# Fitting a nanobody to a bacterial immunity protein

A tryptophan sits on a loop of our target, the bacterial Immunity protein 50 of polymorphic toxin system. It shares the binding site with strands carrying other aromatic rings, glutamates and arginines.

Target sequence: MDGIIECYWFENEHIGLPRTLFHRIRIPFESFDSGLDYVSQPECTELVVEWINLGLDDPAALDGIEIVMGRTPDVEASIYVGAAHNWYQIEKLTLTRIGTRYEVKCTGKVEFSREGVANDELFAFETMVEYRGAV

Starting nanobody: QVQLQESGGGSVQAGGSLRLSCVASGSTSLIRATDWYRQAPGKQRELVAGITLPGLTHYGDFVKGRFTISRDNAKNTVYLQMDSLKPEDTAVYYCAARVRDLNGDNYTYWGHGTQVTVSS

Modelled complex:
């Protein structure tokens, strides 16, 4: 199943954030065995990459976009595994247009230890996403 | 530090409705997401619903459109509207807040839970 990339407007006067366009990527991971003995198997989940601020005039101009640790500090990603939402620290995520969809290549680390789920784990993946416009 | 207080639990007949509330206090500006979990006696805790700061919602598969999560930012309150309740929904329901502090460290804070009992 393809993932989704979408955009939304957000503003927060309390923190001085003017109305800003953000993108979000949602990537489903179908049934898998997490190896955790305290939850039912298989697990099924979604990785969510939130708060992507690209400064684009055209929100659909996503070919060649890179999210890189240290250059996109506000981006937050997480994945629900082991009965907890675990932060995913993105090292690098790239989008490449392929026809009407985008190929996502991503490397990073799931911070399982902060939730008491497991040791932290390097996690890399490649998948396809469809841009679905504003929500 | 974040404190969470659930309310709205109780006993209802099958097919009935309840609305749970989770009121947050403390460092609420650091909350990135709020989730509802439930745990029945002898069963593992499971995710019921979640809502992130920008408004993305997620539901456990067993919900099947019967529950709706929502948020009132002015009251620092997250709600769980539970309709078409079934006996298998009987559990203690917990509110959890996912927080990222100024150092980038992640924490989860939990409420004390509220009992929901659905009789057949």
């Amino acid at each position: 199943m393809d993932g989704i990339i979408e955009c939304y407007w957000f503003e927060n006067e309390h923190i001085g954030l003017p109305r800003t366009l953000f993108h979000r990527i949602r990537i489903p991971f179908e049934s898998f065995d997490s190896g955790l003995d305290y939850v039912s198997q298989p697990e099924c989940t979604e990785l969510v990459v939130e708060w992507i601020n690209l400064g684009l005039d055209d929100p659909a101009a996503l070919d060649g976009i890179e999210i890189v640790m240290g250059r996109t500090p506000d981006v937050e990603a997480s994945i629900y595994v082991g009965a907890a939402h675990n932060w995913y620290q993105i090292e690098k995520l790239t989008l490449t247009r392929i026809g009407t969809r985008y190929e996502v290549k991503c490397t990073g680390k799931v911070e399982f230890s902060r939730e008491g789920v497991a040791n932290d784990e390097l996690f890399a993946f490649e998948t396809m996403v469809e841009y679905r416009g504003a929500v | 530090q974040v404190q969470l207080q659930e309310s709205g639990g109780g006993s209802v007949q099958a097919g009935g409705s309840l609305r749970l509330s989770c009121v947050a206090s403390g460092s609420t500006s650091l909350i990135r997401a709020t989730d509802w979990y439930r745990q029945a006696p002898g069963k593992q805790r499971e995710l019921v619903a979640g809502i992130t700061l920008p408004g993305l919602t997620h539901y456990g598969d067993f919900v099947k459109g019967r529950f709706t999560i929502s948020r009132d930012n002015a009251k620092n309150t997250v709600y769980l509207q539970m309709d078409s309740l079934k006996p298998e929904d009987t559990a203690v329901y917990y509110c959890a807040a996912r927080v990222r502090d100024l150092n980038g460290d992640n924490y989860t804070y939990w409420g004390h839970g509220t009992q929901v009992t659905v009789s057949s």

All structures and outcomes here come from computation, rather than from measurement. Numbering is sequential along each chain, with no antibody scheme, and residues are the binder's unless marked as the target's.

That tryptophan, target Trp51, initially meets Leu53 and Pro54 in CDR2, the nanobody's second binding loop. Arg32 in CDR1 pairs with target Glu76, while CDR3 reaches target His85 and Trp87. Each step is compared with the parent sequence, meaning the best design so far.

## Step 1: p.Asp35Glu+p.Leu56Ile+p.Asp105Val

Problem: What do two conservative replacements and a CDR3 valine do?

Solution: The predicted effect is negative. Leu56 lies against target Arg24, Arg26 and Val48, Asp35 grazes target His85, and Asp105 forms a salt bridge with target Arg114 that valine cannot make. The variant has no reliable placement, so its contacts are unknown.

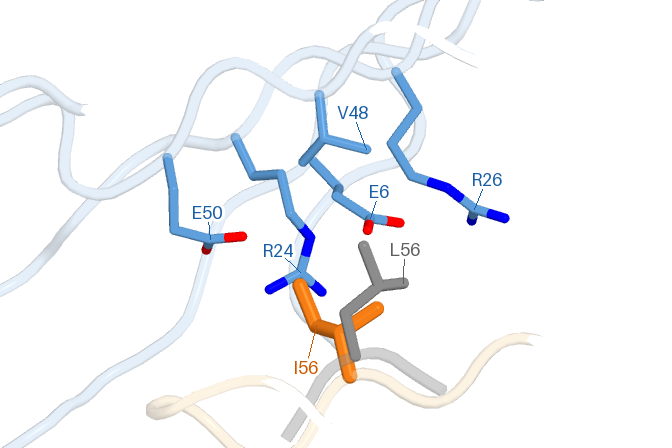
The p.Leu56Ile replacement overlaid on the parent pose, with the old side chain gray, the new one orange, and target residues, including Arg24, Arg26 and Val48, blue. Dashes in these pictures mark polar contacts in a single prediction; some don't hold up in repeat predictions, and the text doesn't count them.

## Step 2: p.Pro54Glu+p.Thr108Tyr

Problem: How do an acid in CDR2 and a ring in CDR3 fare?

Solution: Computed binding goes down, and the pose becomes uncertain. Pro54 rests against target Tyr8, Glu50 and Trp51, where another acid could be repelled. Tyrosine may also disturb Thr108's hydrogen bond to target Glu115.

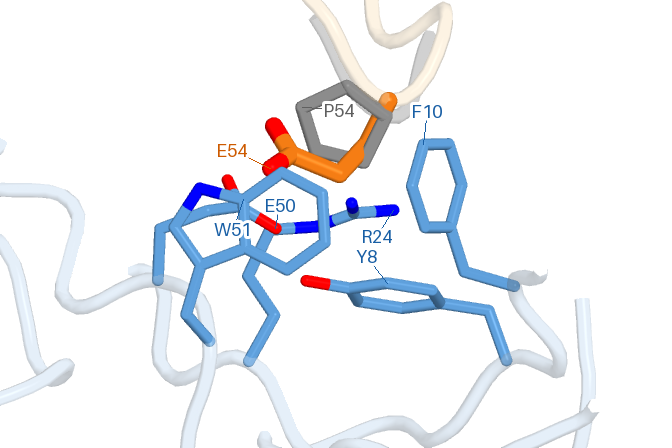
Overlay of p.Pro54Glu on the parent pose, beside target Tyr8, Glu50 and Trp51.

## Step 3: p.Arg32Lys+p.Asp35Arg+p.Arg98Gly+p.Asp105Ile

Problem: What follows from rearranging the charges in CDR1 and CDR3?

Solution: This is expected to hurt. The replacements affect salt bridges to target Glu76 and Arg114, and glycine removes the Arg98 side chain that leans on target His85. No dependable pose shows which matters most.

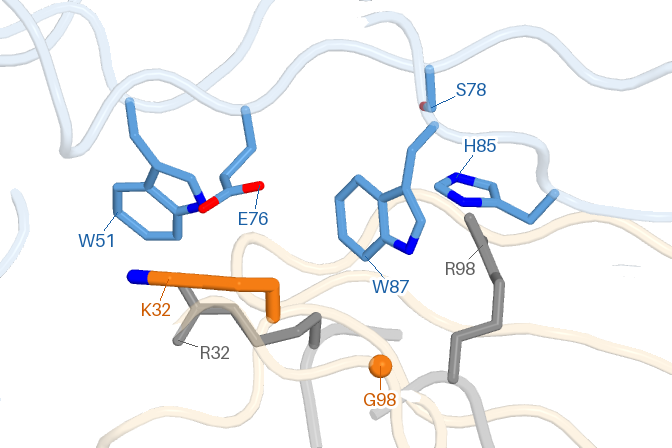
Close-up of p.Arg32Lys+p.Arg98Gly with target Glu76, His85 and Trp87.

## Step 4: p.Arg32Gly+p.Thr52Asp+p.Pro54Ala

Problem: Do two smaller residues and a new aspartate suit the site?

Solution: The modelled interface deteriorates, leaving no clear pose. Glycine cannot reproduce Arg32's contacts with target Glu76 and Trp87, alanine lacks proline's ring, and Asp52 may repel target Glu50, which Thr52 only brushes.

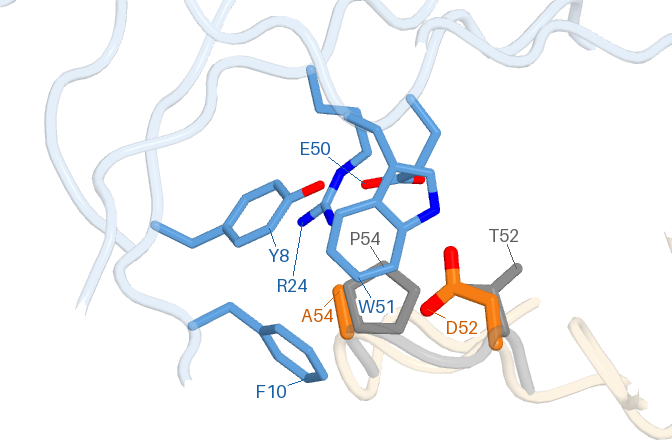
The parent pose with p.Pro54Ala+p.Thr52Asp superimposed, near target Glu50 and Trp51.

## Step 5: p.Asp35Leu+p.Pro54Val

Problem: What about branched hydrophobic residues in CDR1 and CDR2?

Solution: The pair is predicted to be harmful. Leucine removes a charge near target His85, while valine may lack the rigidity that seats Pro54 against target Tyr8 and Trp51. The new arrangement is unresolved.

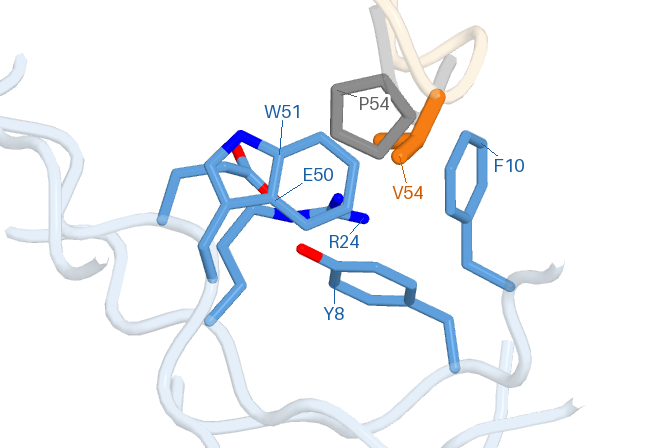
Overlay of p.Pro54Val on the parent pose, beside target Tyr8 and Trp51.

## Step 6: p.Thr57Ile+p.Tyr107Phe

Problem: What happens when CDR2 and CDR3 each lose a hydroxyl group?

Solution: Computed binding goes up, and both replacements enter the parent sequence. Neither position touches the target consistently before or after, and Pro54 loses its packing against target Glu50. The contacts do not explain the gain.

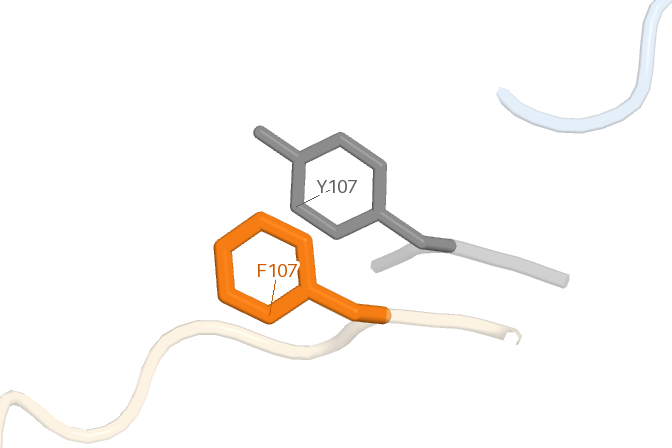
Close-up of p.Tyr107Phe, with no target residue near enough to draw.

## Step 7: p.Asp35Tyr+p.Thr52Asn+p.Pro54Val

Problem: How does a CDR1 tyrosine combine with two CDR2 replacements?

Solution: The predicted effect is strongly negative, with no trustworthy pose. Asp35 and Thr52 only skim target His85 and Arg24, respectively. Losing proline beside target Tyr8 and Trp51 is again a suspect, though the bulky tyrosine could contribute.

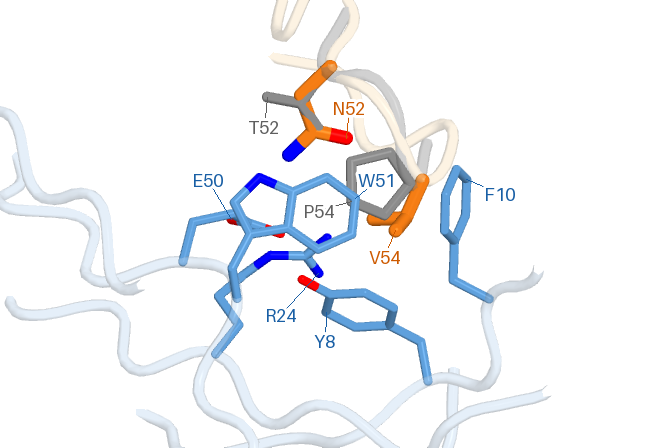
The parent pose with p.Pro54Val+p.Thr52Asn superimposed, near target Tyr8, Arg24 and Trp51.

## Step 8: p.Arg32Gln+p.Arg98Tyr+p.Arg100Lys+p.Asn106Ser

Problem: Can other polar residues stand in for three arginines and an asparagine?

Solution: Computed binding goes down sharply. In the parent sequence, Arg32 and Arg100 form salt bridges with target Glu76, while Arg98 and Asn106 meet target His85 and Trp87. Less positive charge may undermine this network, but the variant's contacts are uncertain.

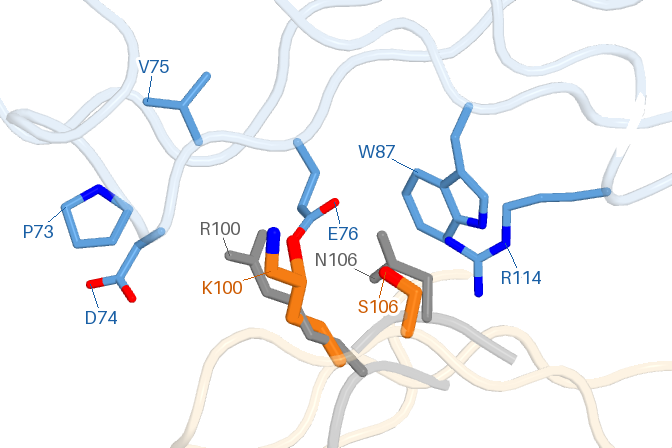
Close-up of p.Arg100Lys+p.Asn106Ser with target Pro73, Glu76 and Trp87.

## Step 9: p.Pro54Gly+p.Arg100Val+p.Asn106Ala

Problem: What does trimming side chains in CDR2 and CDR3 do?

Solution: It is expected to hurt badly, and no firm pose emerges. Valine can replace neither Arg100's salt bridge nor its hydrogen bond to the backbone of target Pro73. Glycine and alanine also offer the target's rings less surface.

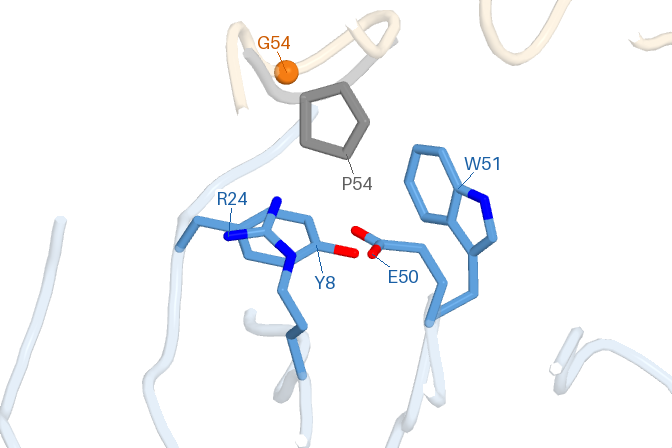
Overlay of p.Pro54Gly on the parent pose, beside target Tyr8 and Trp51.

## Step 10: p.Arg32Gln+p.Arg100Asn+p.Asn106Thr

Problem: How do neutral residues that can still hydrogen-bond perform?

Solution: The modelled interface deteriorates greatly, and placement is doubtful. Amides cannot form the arginines' salt bridges with target Glu76, suggesting that charge matters. However, threonine may also fit target Trp87 less well than Asn106 does.

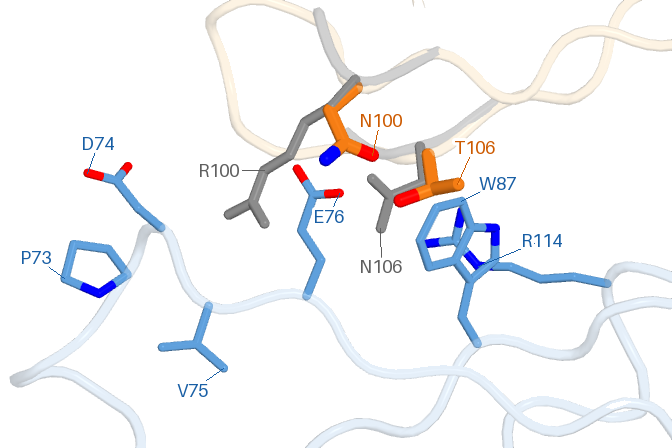
The parent pose with p.Arg100Asn+p.Asn106Thr superimposed, near target Glu76 and Trp87.

## Step 11: p.Thr52Tyr+p.Asn106Asp

Problem: What comes of adding bulk to CDR2 and an acid to CDR3?

Solution: This is predicted to be very harmful. Tyrosine may crowd the spot where Thr52 grazes target Arg24, and aspartate puts a charge where Asn106 meets target Trp87. Without a credible pose, both explanations remain tentative.

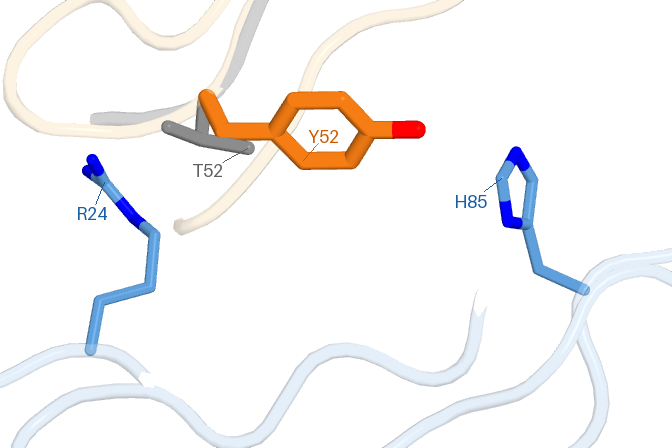
Overlay of p.Thr52Tyr on the parent pose, beside target Arg24 and His85.

## Step 12: p.Leu53Trp+p.Arg98Leu+p.Asn106Phe

Problem: Do large hydrophobic residues suit CDR2 and CDR3?

Solution: Computed binding goes down steeply, and the pose is unsettled. Leu53 already fits against target Phe10 and Trp51, so tryptophan may be too large. The other replacements strip polar groups from beside target His85 and Trp87.

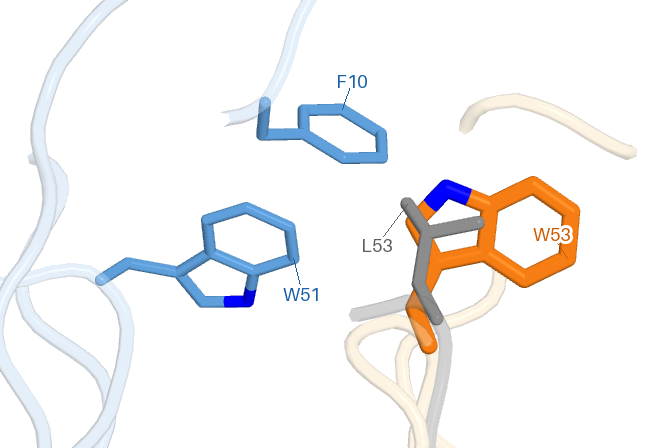
Close-up of p.Leu53Trp with target Phe10 and Trp51.

## Step 13: p.Arg32Tyr+p.Pro54Gly+p.Leu56Thr

Problem: How does a ring in CDR1 work with a slimmer CDR2?

Solution: The predicted effect is large and negative. Tyrosine cannot form a salt bridge with target Glu76, glycine may loosen CDR2, and threonine offers less nonpolar surface to target Arg24, Arg26 and Val48. The new contacts cannot be assigned.

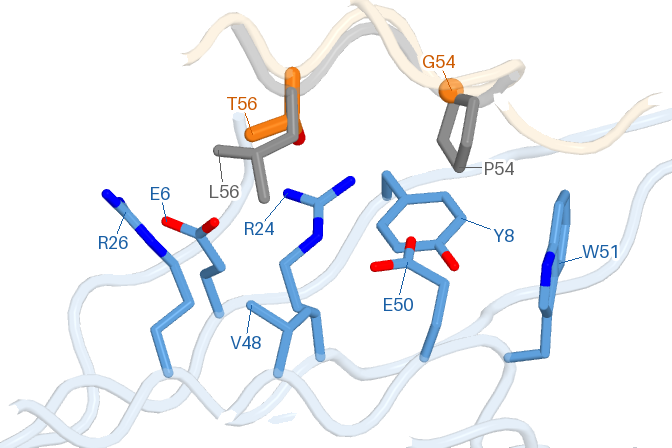
The parent pose with p.Leu56Thr+p.Pro54Gly superimposed, near target Arg24, Val48 and Trp51.

## Step 14: p.Asp35Thr+p.Leu53Ile+p.Pro54Trp

Problem: What if proline becomes tryptophan, alongside two subtler replacements?

Solution: The combination is expected to hurt considerably and yields no convincing pose. Tryptophan and isoleucine reshape the pair that meets target Tyr8, Phe10 and Trp51, possibly spoiling its fit. Threonine near target His85 could also play a part.

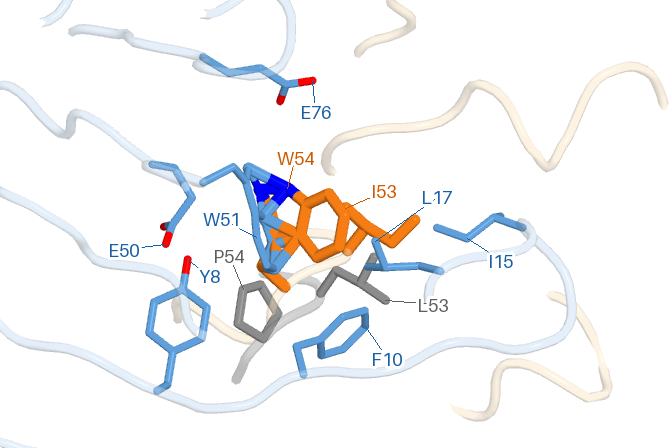
Close-up of p.Pro54Trp+p.Leu53Ile with target Tyr8, Phe10 and Trp51.

## Step 15: p.Leu53Met+p.Leu102Ser+p.Asn103Gly

Problem: What do a CDR2 methionine and two smaller CDR3 residues bring?

Solution: The modelled interface improves greatly, and all three join the parent sequence. Flexible Met53 keeps leucine's contacts with target Phe10 and Trp51, while positions 102 and 103 still make no lasting contact.

Elsewhere, Arg32 gains packing against target Trp51 and a hydrogen bond to the backbone of target Asp74. In the framework, Gln44 trades target Val39 for target Tyr38, and Tyr37 leaves target Tyr80. The binder may be settling differently, but no single replacement can take the credit.

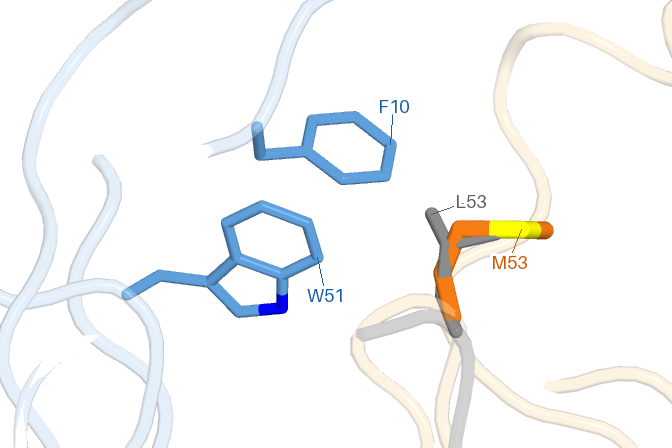
Close-up of p.Leu53Met with target Phe10 and Trp51.

## Step 16: p.Arg32Lys+p.Leu56Val

Problem: How do conservative replacements in CDR1 and CDR2 fare?

Solution: Computed binding goes down a long way, with no secure pose. Arg32 now bridges target Asp74 and Glu76, and lysine's single amine may not match the reach of its broad guanidinium group. Valine also shortens the side chain facing target Arg24, Arg26 and Val48.

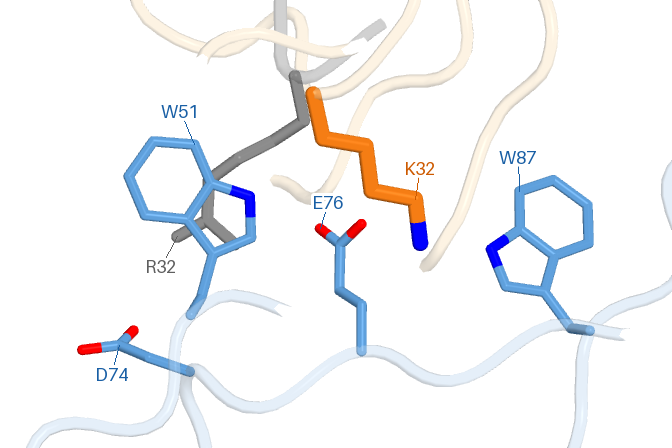
Overlay of p.Arg32Lys on the parent pose, beside target Trp51, Asp74 and Glu76.

## Step 17: p.Ser29Phe+p.Met53Leu+p.Leu56Val+p.Asp105Asn

Problem: What happens when that valine comes with a restored leucine, a phenylalanine and an asparagine?

Solution: The predicted effect is positive, and all four are carried forward. Val56 keeps target Arg24 and Arg26 but loses target Val48, and Leu53 meets the same rings as methionine. Phe29 and Asn105 make no consistent contact.

Leu30 gains packing against target Phe10 and Ile15, and Pro54 regains target Glu50. This may outweigh losing Arg32's packing against target Glu76 and Thr52's hydrogen bond to target Glu50. Valine's acceptance here suggests, without proving, that lysine is the trouble in step 16.

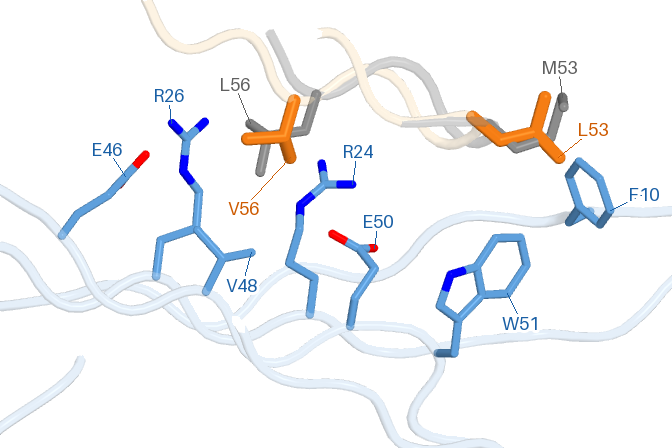
Close-up of p.Leu56Val+p.Met53Leu with target Phe10, Arg24, Arg26 and Trp51.

## Step 18: p.Leu53Phe+p.Pro54Thr

Problem: Do a neighboring ring and hydroxyl group suit CDR2?

Solution: They are predicted to be very harmful. Thr54 keeps proline's packing partners and adds hydrogen bonds to target Arg24 and Glu50, but Phe53 retains only target Phe10, losing target Trp51. Leu30 also parts from target Phe10 and Ile15, and Arg32 loses its bond to the backbone of target Asp74. The added hydrogen bonds apparently cannot compensate.

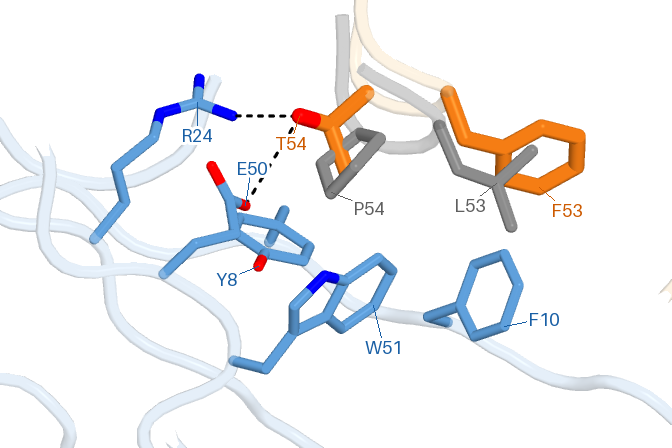
Close-up of p.Pro54Thr+p.Leu53Phe with target Phe10, Arg24, Glu50 and Trp51.

## The resulting design: p.Ser29Phe+p.Leu56Val+p.Thr57Ile+p.Leu102Ser+p.Asn103Gly+p.Asp105Asn+p.Tyr107Phe

Step 17 gives the best design overall, with a confidently modelled interface and predicted binding far above the start.

Final sequence: QVQLQESGGGSVQAGGSLRLSCVASGSTFLIRATDWYRQAPGKQRELVAGITLPGVIHYGDFVKGRFTISRDNAKNTVYLQMDSLKPEDTAVYYCAARVRDSGGNNFTYWGHGTQVTVSS

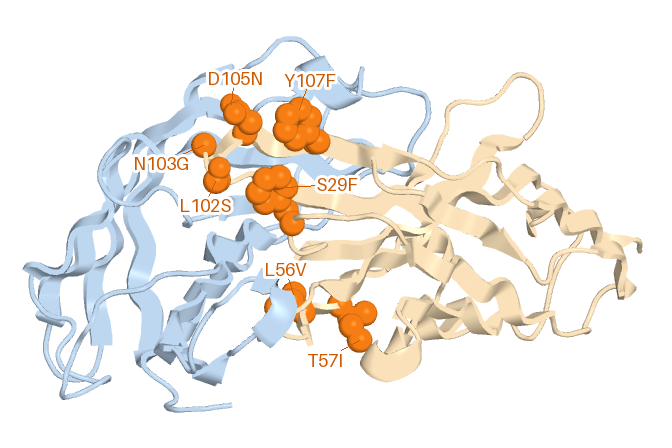
The final complex, with the target pale blue, the binder pale orange, and side chains that differ from the start as orange spheres.

## What this target wants

The predictions favor moderately sized nonpolar residues on the target's aromatic patch: Leu30 against target Phe10 and Ile15, leucine or methionine at 53 against target Phe10 and Trp51, and Pro54 against target Tyr8 and Trp51. Leucine or valine at 56 can rest against target Arg24 and Arg26.

They also favor arginines around the target's acidic stretch. Arg32 bridges target Asp74 and Glu76, Arg98 links target Glu76, His85 and Trp87, and Arg100 hydrogen-bonds to the backbone of target Pro73 and Val75. Neutral Asn106 lies against target Trp87, while Tyr37, Leu47 and His58 together cover target Tyr80 and Ala84.

The predictions argue against replacing Pro54, putting an aromatic ring at 53, or giving up those arginines or Asn106, although each warning rests on combined replacements. Every predicted gain preserves these features and includes changes at loop positions with no stable target contact, so such positions are worth exploring too.